# Swapping nanobody side chains against a MarR-type protein

A phenylalanine sits in a loop of the target, an HTH marR-type domain-containing protein, at a site that also spans strands and charge-rich helices. Our binder is a nanobody (VHH) designed against that surface. All structures and binding outcomes here are predictions, with no experimental measurements behind them.

Target: MSASESTLPESDESTASWDDVRDLPPSAKLVAKVLEYNETLTQSQLADETLLPPRTVRYALNRLEEEGAVDSRFSFSDARKRLYTLAIEE

Starting nanobody: EVQLQESGGGLVQAGGSLRLSCAASGSVSRIYDAGWYRQAPGKQREVVAVINLRGRADYVDSVKGRFTISRDNAKNTVYLQMNSLKPEDTAVYYCNVDVNAYYDGWEWGKGTLVTVSS

Computed backbone of the complex, before any changes:
Amino acid sequence: MSASESTLPESDESTASWDDVRDLPPSAKLVAKVLEYNETLTQSQLADETLLPPRTVRYALNRLEEEGAVDSRFSFSDARKRLYTLAIEE
Amino acid sequence: EVQLQESGGGLVQAGGSLRLSCAASGSVSRIYDAGWYRQAPGKQREVVAVINLRGRADYVDSVKGRFTISRDNAKNTVYLQMNSLKPEDTAVYYCNVDVNAYYDGWEWGKGTLVTVSS
């Protein structure tokens, strides 16, 4: 095992599970479940789908990203916005 | 308060290479998502490359295969390695980083000039 001092994973091959989400706030669990059903959404679409305030969605996404439970990328064609996808594997 | 220090710009001949660095300091616990943007004279600022917290990168088509964005989370630093530079890459390059988990904490660097001569 590496004796890394990083507080974040280095590799995107790290596999998150629903157990990694279990102890997160209810808002993060809701965002993760909405992504499970909708595949890929923007932050504003997540706010619409979850009925959460935009800043709550952003906080939830950052918590999920810290756990490796969501992946974000940039769409150069689709409204030029960040897109979020569930990164949980069974 | 967050401060971004960009470096690595300059004058280079076509075909050459430069490495840009963007270091975040001050009230920064970590960088979440980040990117490099550029603005040529008389043009709108455009996205060049983005990287997420876990290291996934996305690039505009014109730089794919030539530019590589990367990050060092321990140093709160984002890099752009620019190879096979062309005169059309001439622009002011800006880093843009998300540093705050409470709300939209996007910060812009002051920019670093890259000039590619033929």

Numbering is sequential along each chain, not by an antibody scheme. Residues are the binder's unless marked as the target's, and the reference is the best design so far.

## Round 1: D to Y at position 33, D to P at position 104

D33 in CDR1 forms a salt bridge with target R82 but lies near the like-charged target E65. D104 in CDR3 grazes target R58. How does the variant compare with the reference?

Result: Predicted binding is comparable, so neither swap stays. Y33 hydrogen-bonds to target E65 and Y84, while W106 loses contact with target R82. Gains and losses may cancel.

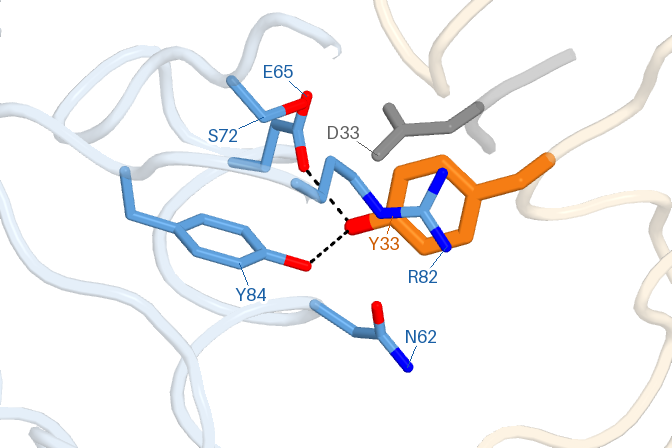
D (gray) to Y (orange) at position 33, with target E65, R82 and Y84 in blue. In every panel, a dashed line is a polar contact in that particular model; the text counts only contacts that most of the models share.

## Round 2: Y to L at position 103

Y103 in CDR3 hydrogen-bonds through its backbone to target R58. How would leucine change engagement?

Result: Modelled engagement is about the same, and the reference stands. L103 has no lasting contact, but new hydrogen bonds elsewhere, including D33 to target Y84, may compensate.

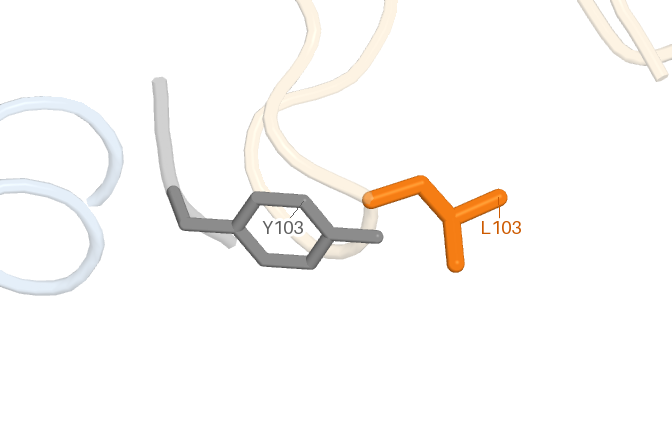
Y to L at position 103, with the old binder laid onto the new pose.

## Round 3: D to Y at position 33

This swap removes the D33 salt bridge to target R82. A colleague expects poorer binding. Do you?

Result: Predicted binding is stronger, and this becomes the reference. Y33 rests against target R58 and R82 and hydrogen-bonds to target E65 and Y84. Removing a negative charge beside that glutamate probably helps.

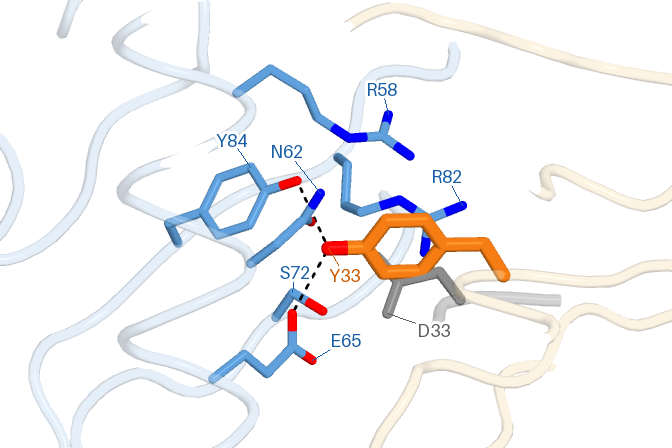
D to Y at position 33, among target R58, E65, R82 and Y84.

## Round 4: D to R at position 58, Y to S at position 102

D58 in CDR2 pairs with target R73, bonds to the backbone of target F74 and touches target F76. Y102 in CDR3 leans on target Y59. Does binding survive intact?

Result: No, predicted binding is far weaker, and both swaps are dropped. No reliable pose emerges. Repulsion from target R73 or the lost aromatic contact could be responsible.

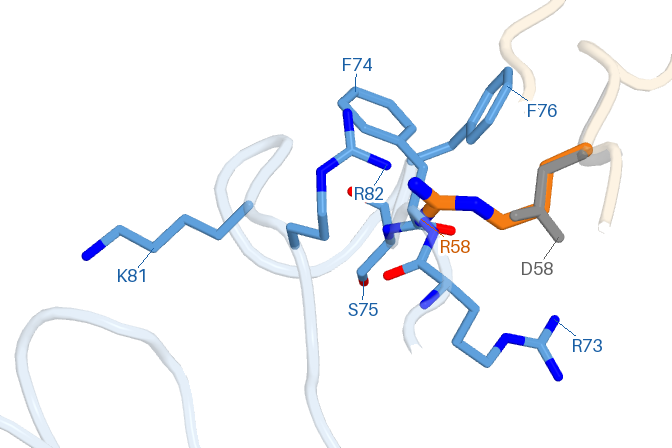
D to R at position 58, laid onto the earlier pose beside target R73, F74 and F76.

## Round 5: R to Q at position 54

R54 in CDR2 forms a salt bridge with target E13 and lies against target E65 and G68. Claim: glutamine makes a better binder. Agree or disagree?

Result: Disagree; computed binding is worse, so R54 stays. Q54 contacts target E65 and bonds to its backbone, but probably lacks the reach and charge this acidic patch favors.

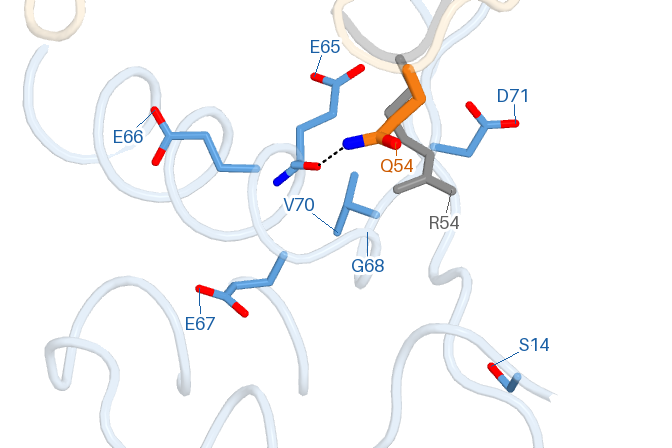
R to Q at position 54, near target E65, E66 and G68.

## Round 6: R to D at position 56

R56 in CDR2 pairs with D71 on a target strand and touches the like-charged target R73. Does aspartate hurt binding?

Result: Yes, predicted binding suffers greatly, and the swap is discarded. D56 likely repels target D71, and N52 and D58 each lose a hydrogen bond to that strand.

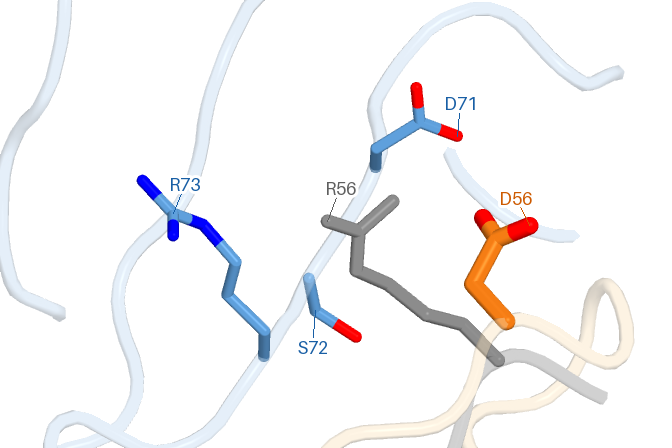
R to D at position 56, beside target D71, S72 and R73.

## Round 7: R to N at position 30, Y to E at position 102

R30 in CDR1 forms a salt bridge with target E66, and Y102 rests on target Y59. How does this variant compare?

Result: It is predicted to bind worse and is set aside. N30 only brushes target E66, E102 still meets target Y59, and Y33 loses its hydrogen bonds. The missing salt bridge may matter, though neither swap is tested alone.

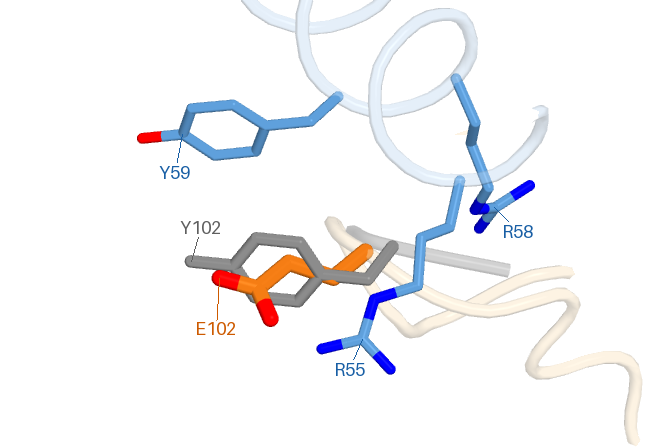
Y to E at position 102, with target R55, R58 and Y59.

## Round 8: Y to F at position 32

Y32 in CDR1 sits against N62 on a target helix. How would removing its hydroxyl change engagement?

Result: Computed engagement is essentially unchanged, and Y32 stays. F32 keeps the same contact, suggesting the ring suffices.

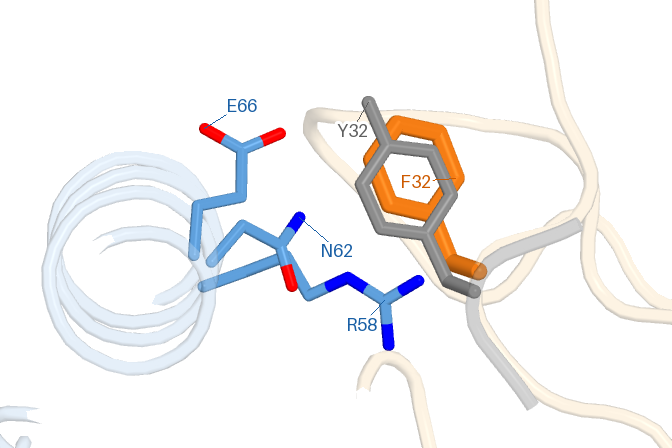
Y to F at position 32, near target R58, N62 and E66.

## Round 9: N to D at position 52, D to P at position 98

N52 in CDR2 hydrogen-bonds to target E65, D71 and S72, while D98 in CDR3 pairs with target R58. Your colleague expects poorer binding. What is your opinion?

Result: The prediction agrees: binding is far worse, with no dependable pose, and neither swap is kept. D52 plausibly puts negative charge between two acids, while P98 gives up a salt bridge and may distort CDR3.

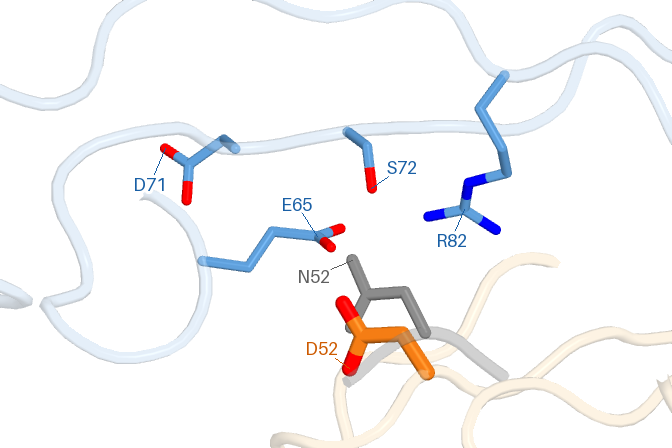
N to D at position 52, with target E65, D71 and S72.

## Round 10: Y to V at position 33

Y33 touches target R58 and R82 and bonds to target E65 and Y84. Does binding survive valine intact?

Result: Yes, predicted binding holds, and the reference keeps Y33. V33 retains only the contact with target R82, so tyrosine's advantage over aspartate may owe more to removing charge than to hydrogen bonding.

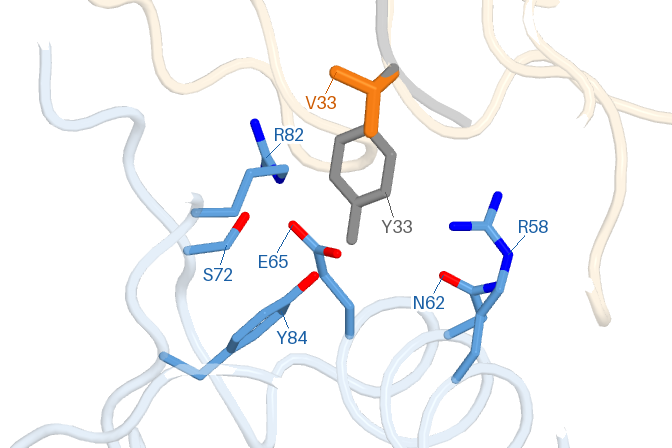
Y to V at position 33, among target E65, R82 and Y84.

## Round 11: R to S at position 56

R56 forms a salt bridge with target D71. Claim: serine binds better. Agree or disagree?

Result: Disagree; modelled binding is about equal, and R56 stays. S56 hardly reaches target D71. Relief from repulsion by target R73 may offset the lost bridge.

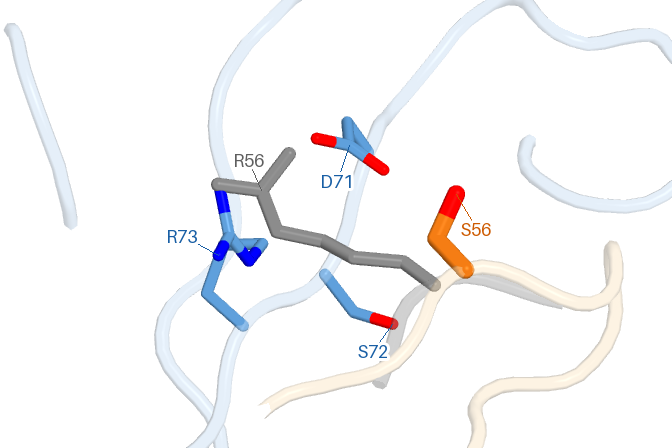
R to S at position 56, beside target D71, S72 and R73.

## Round 12: D to W at position 98, Y to R at position 103

D98 pairs with target R58, which Y103 only skims. Do these swaps hurt?

Result: Yes, predicted binding falls, and both are rejected. W98 lies against target R58, R103 finds no stable partner, and R54 slips off target E65 and G68. A more positive CDR3 may suit target R58 poorly.

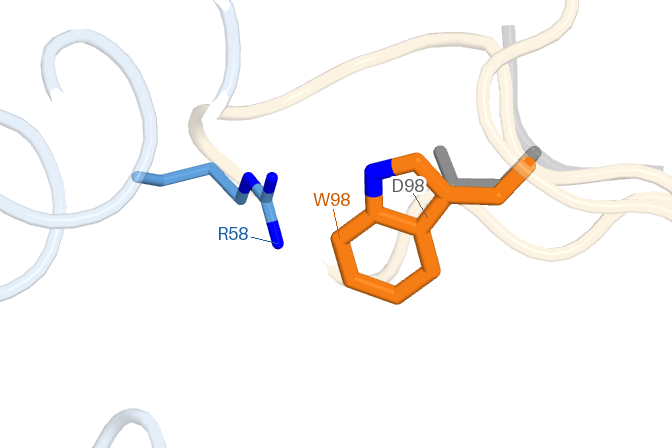
D to W at position 98, next to target R58.

## Round 13: R to Q at position 56

R56 contacts target D71 and R73. How does glutamine compare?

Result: Computed binding is worse, so the reference stands. Q56 grazes target D71 and S72, while Y33 and N52 lose hydrogen bonds to target E65. Since serine is tolerated, this rearrangement seems a likelier cause than lost charge alone.

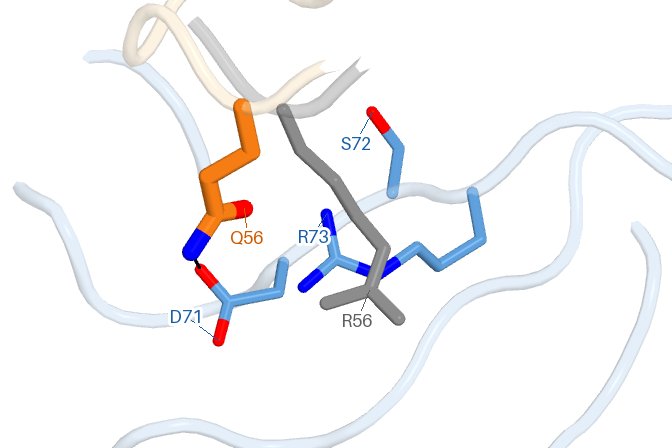
R to Q at position 56, beside target D71, S72 and R73.

## Round 14: D to E at position 104

In the reference, D104 forms a salt bridge with target R58. How would a longer acid change engagement?

Result: Predicted engagement stays level, and D104 remains. E104 only brushes target Q43 and R58, so this bridge appears dispensable.

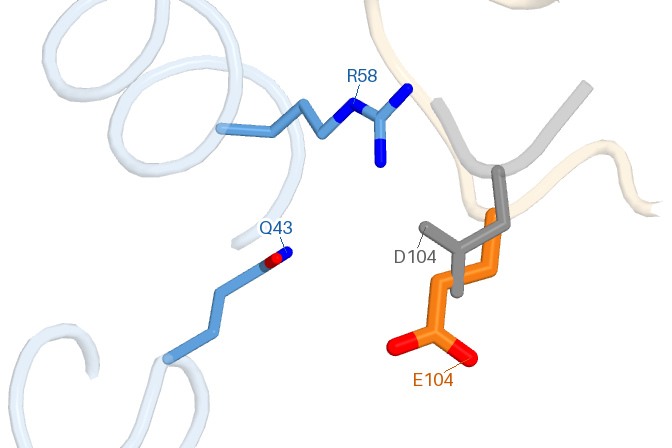
D to E at position 104, near target Q43 and R58.

## Round 15: R to S at position 54

R54 reaches target E13, E65 and G68. Is it true, as your colleague thinks, that serine binds more poorly?

Result: Yes, modelled binding weakens, and R54 stays. S54 makes only glancing contact with target E65 and D71, again suggesting that length and positive charge matter.

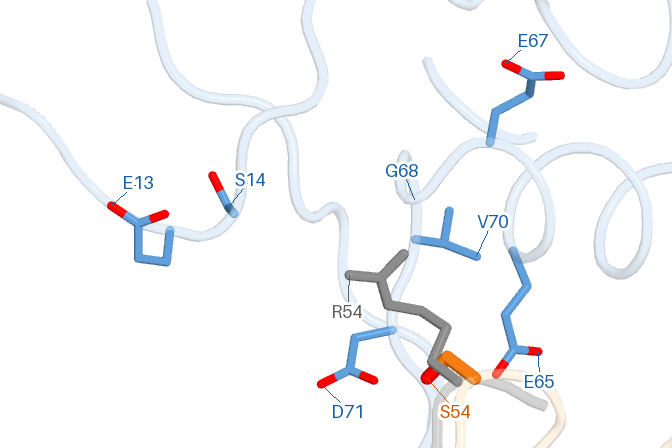
R to S at position 54, with target E13, E65, G68 and D71.

## Round 16: Y to I at position 59

The binder's Y59, in CDR2, scarcely meets target F76, the loop phenylalanine. Does binding survive isoleucine intact?

Result: Yes, and it is predicted to improve, making this the reference. I59 touches target F76 just as lightly, so the contacts do not explain the gain.

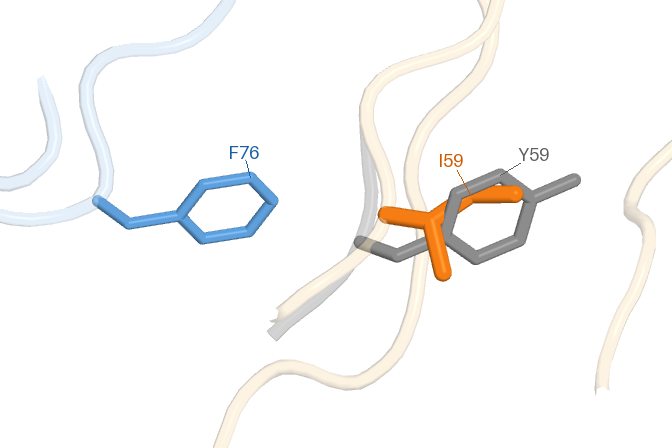
Y to I at position 59, near target F76.

## Round 17: A to P at position 101, G to S at position 105

In CDR3, the A101 backbone bonds to target N62, while G105 has no consistent contact. Claim: this pair improves binding. Agree or disagree?

Result: Disagree; computed binding is about equal, and neither is adopted. P101 keeps the backbone bond and S105 gains no partner, which probably explains the tie.

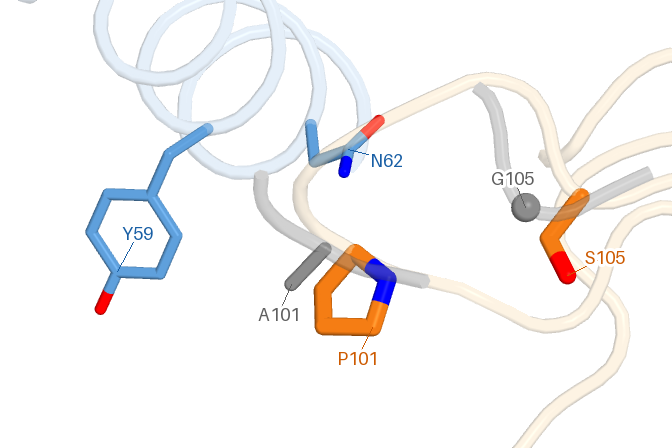
A to P at position 101 and G to S at position 105, with target Y59 and N62.

## Round 18: D to G at position 58, G to S at position 105

D58 lies against target R73, F74 and F76 and bonds to the target F74 backbone. G105 has no regular partner. Do these swaps hurt?

Result: No, they help predicted binding, and both join the reference. G58 only grazes target F76, and S105 remains unengaged. Y33 and N52 now meet target F74, while framework V47 trades it for target A79. Glycine may let the surfaces settle closer, though neither swap is isolated.

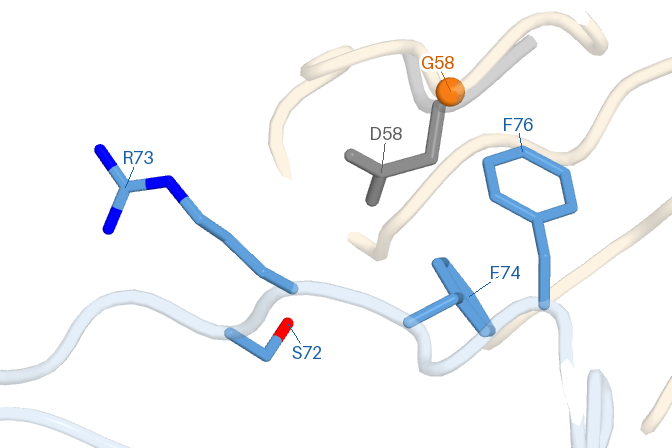
D to G at position 58, beside target R73, F74 and F76.

## What this target wants

The best design carries Y33, G58, I59 and S105, and is predicted to bind far better than the start, with a confidently modelled interface.

Final nanobody: EVQLQESGGGLVQAGGSLRLSCAASGSVSRIYYAGWYRQAPGKQREVVAVINLRGRAGIVDSVKGRFTISRDNAKNTVYLQMNSLKPEDTAVYYCNVDVNAYYDSWEWGKGTLVTVSS

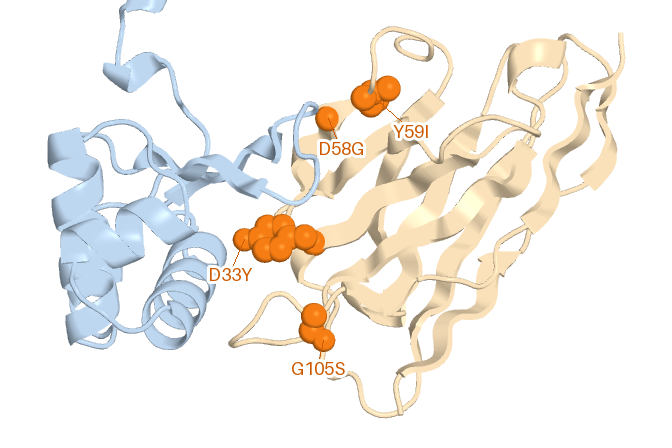
The final complex, with the target pale blue, the binder pale orange and changed side chains as orange spheres.

The predictions favor an uncharged residue at position 33, either tyrosine or valine, and a long, positive arginine at 54. Position 32 accepts either ring tried, 56 takes arginine or serine, and 59 prefers isoleucine to tyrosine. V47, V50 and V60 provide hydrophobic contact with target F76.

Paired swaps give less certain support to R30 facing target E66, a hydrogen-bonding N52 at the target strand, an acidic D98 facing target R58, an aromatic Y102 against target Y59, and G58 together with S105.

The predictions disfavor acids at 33 and 56, and probably 52, all close to target E65 or D71. They also count against glutamine at 56, shorter neutral residues at 54 and, tentatively, arginine at 58 beside target R73.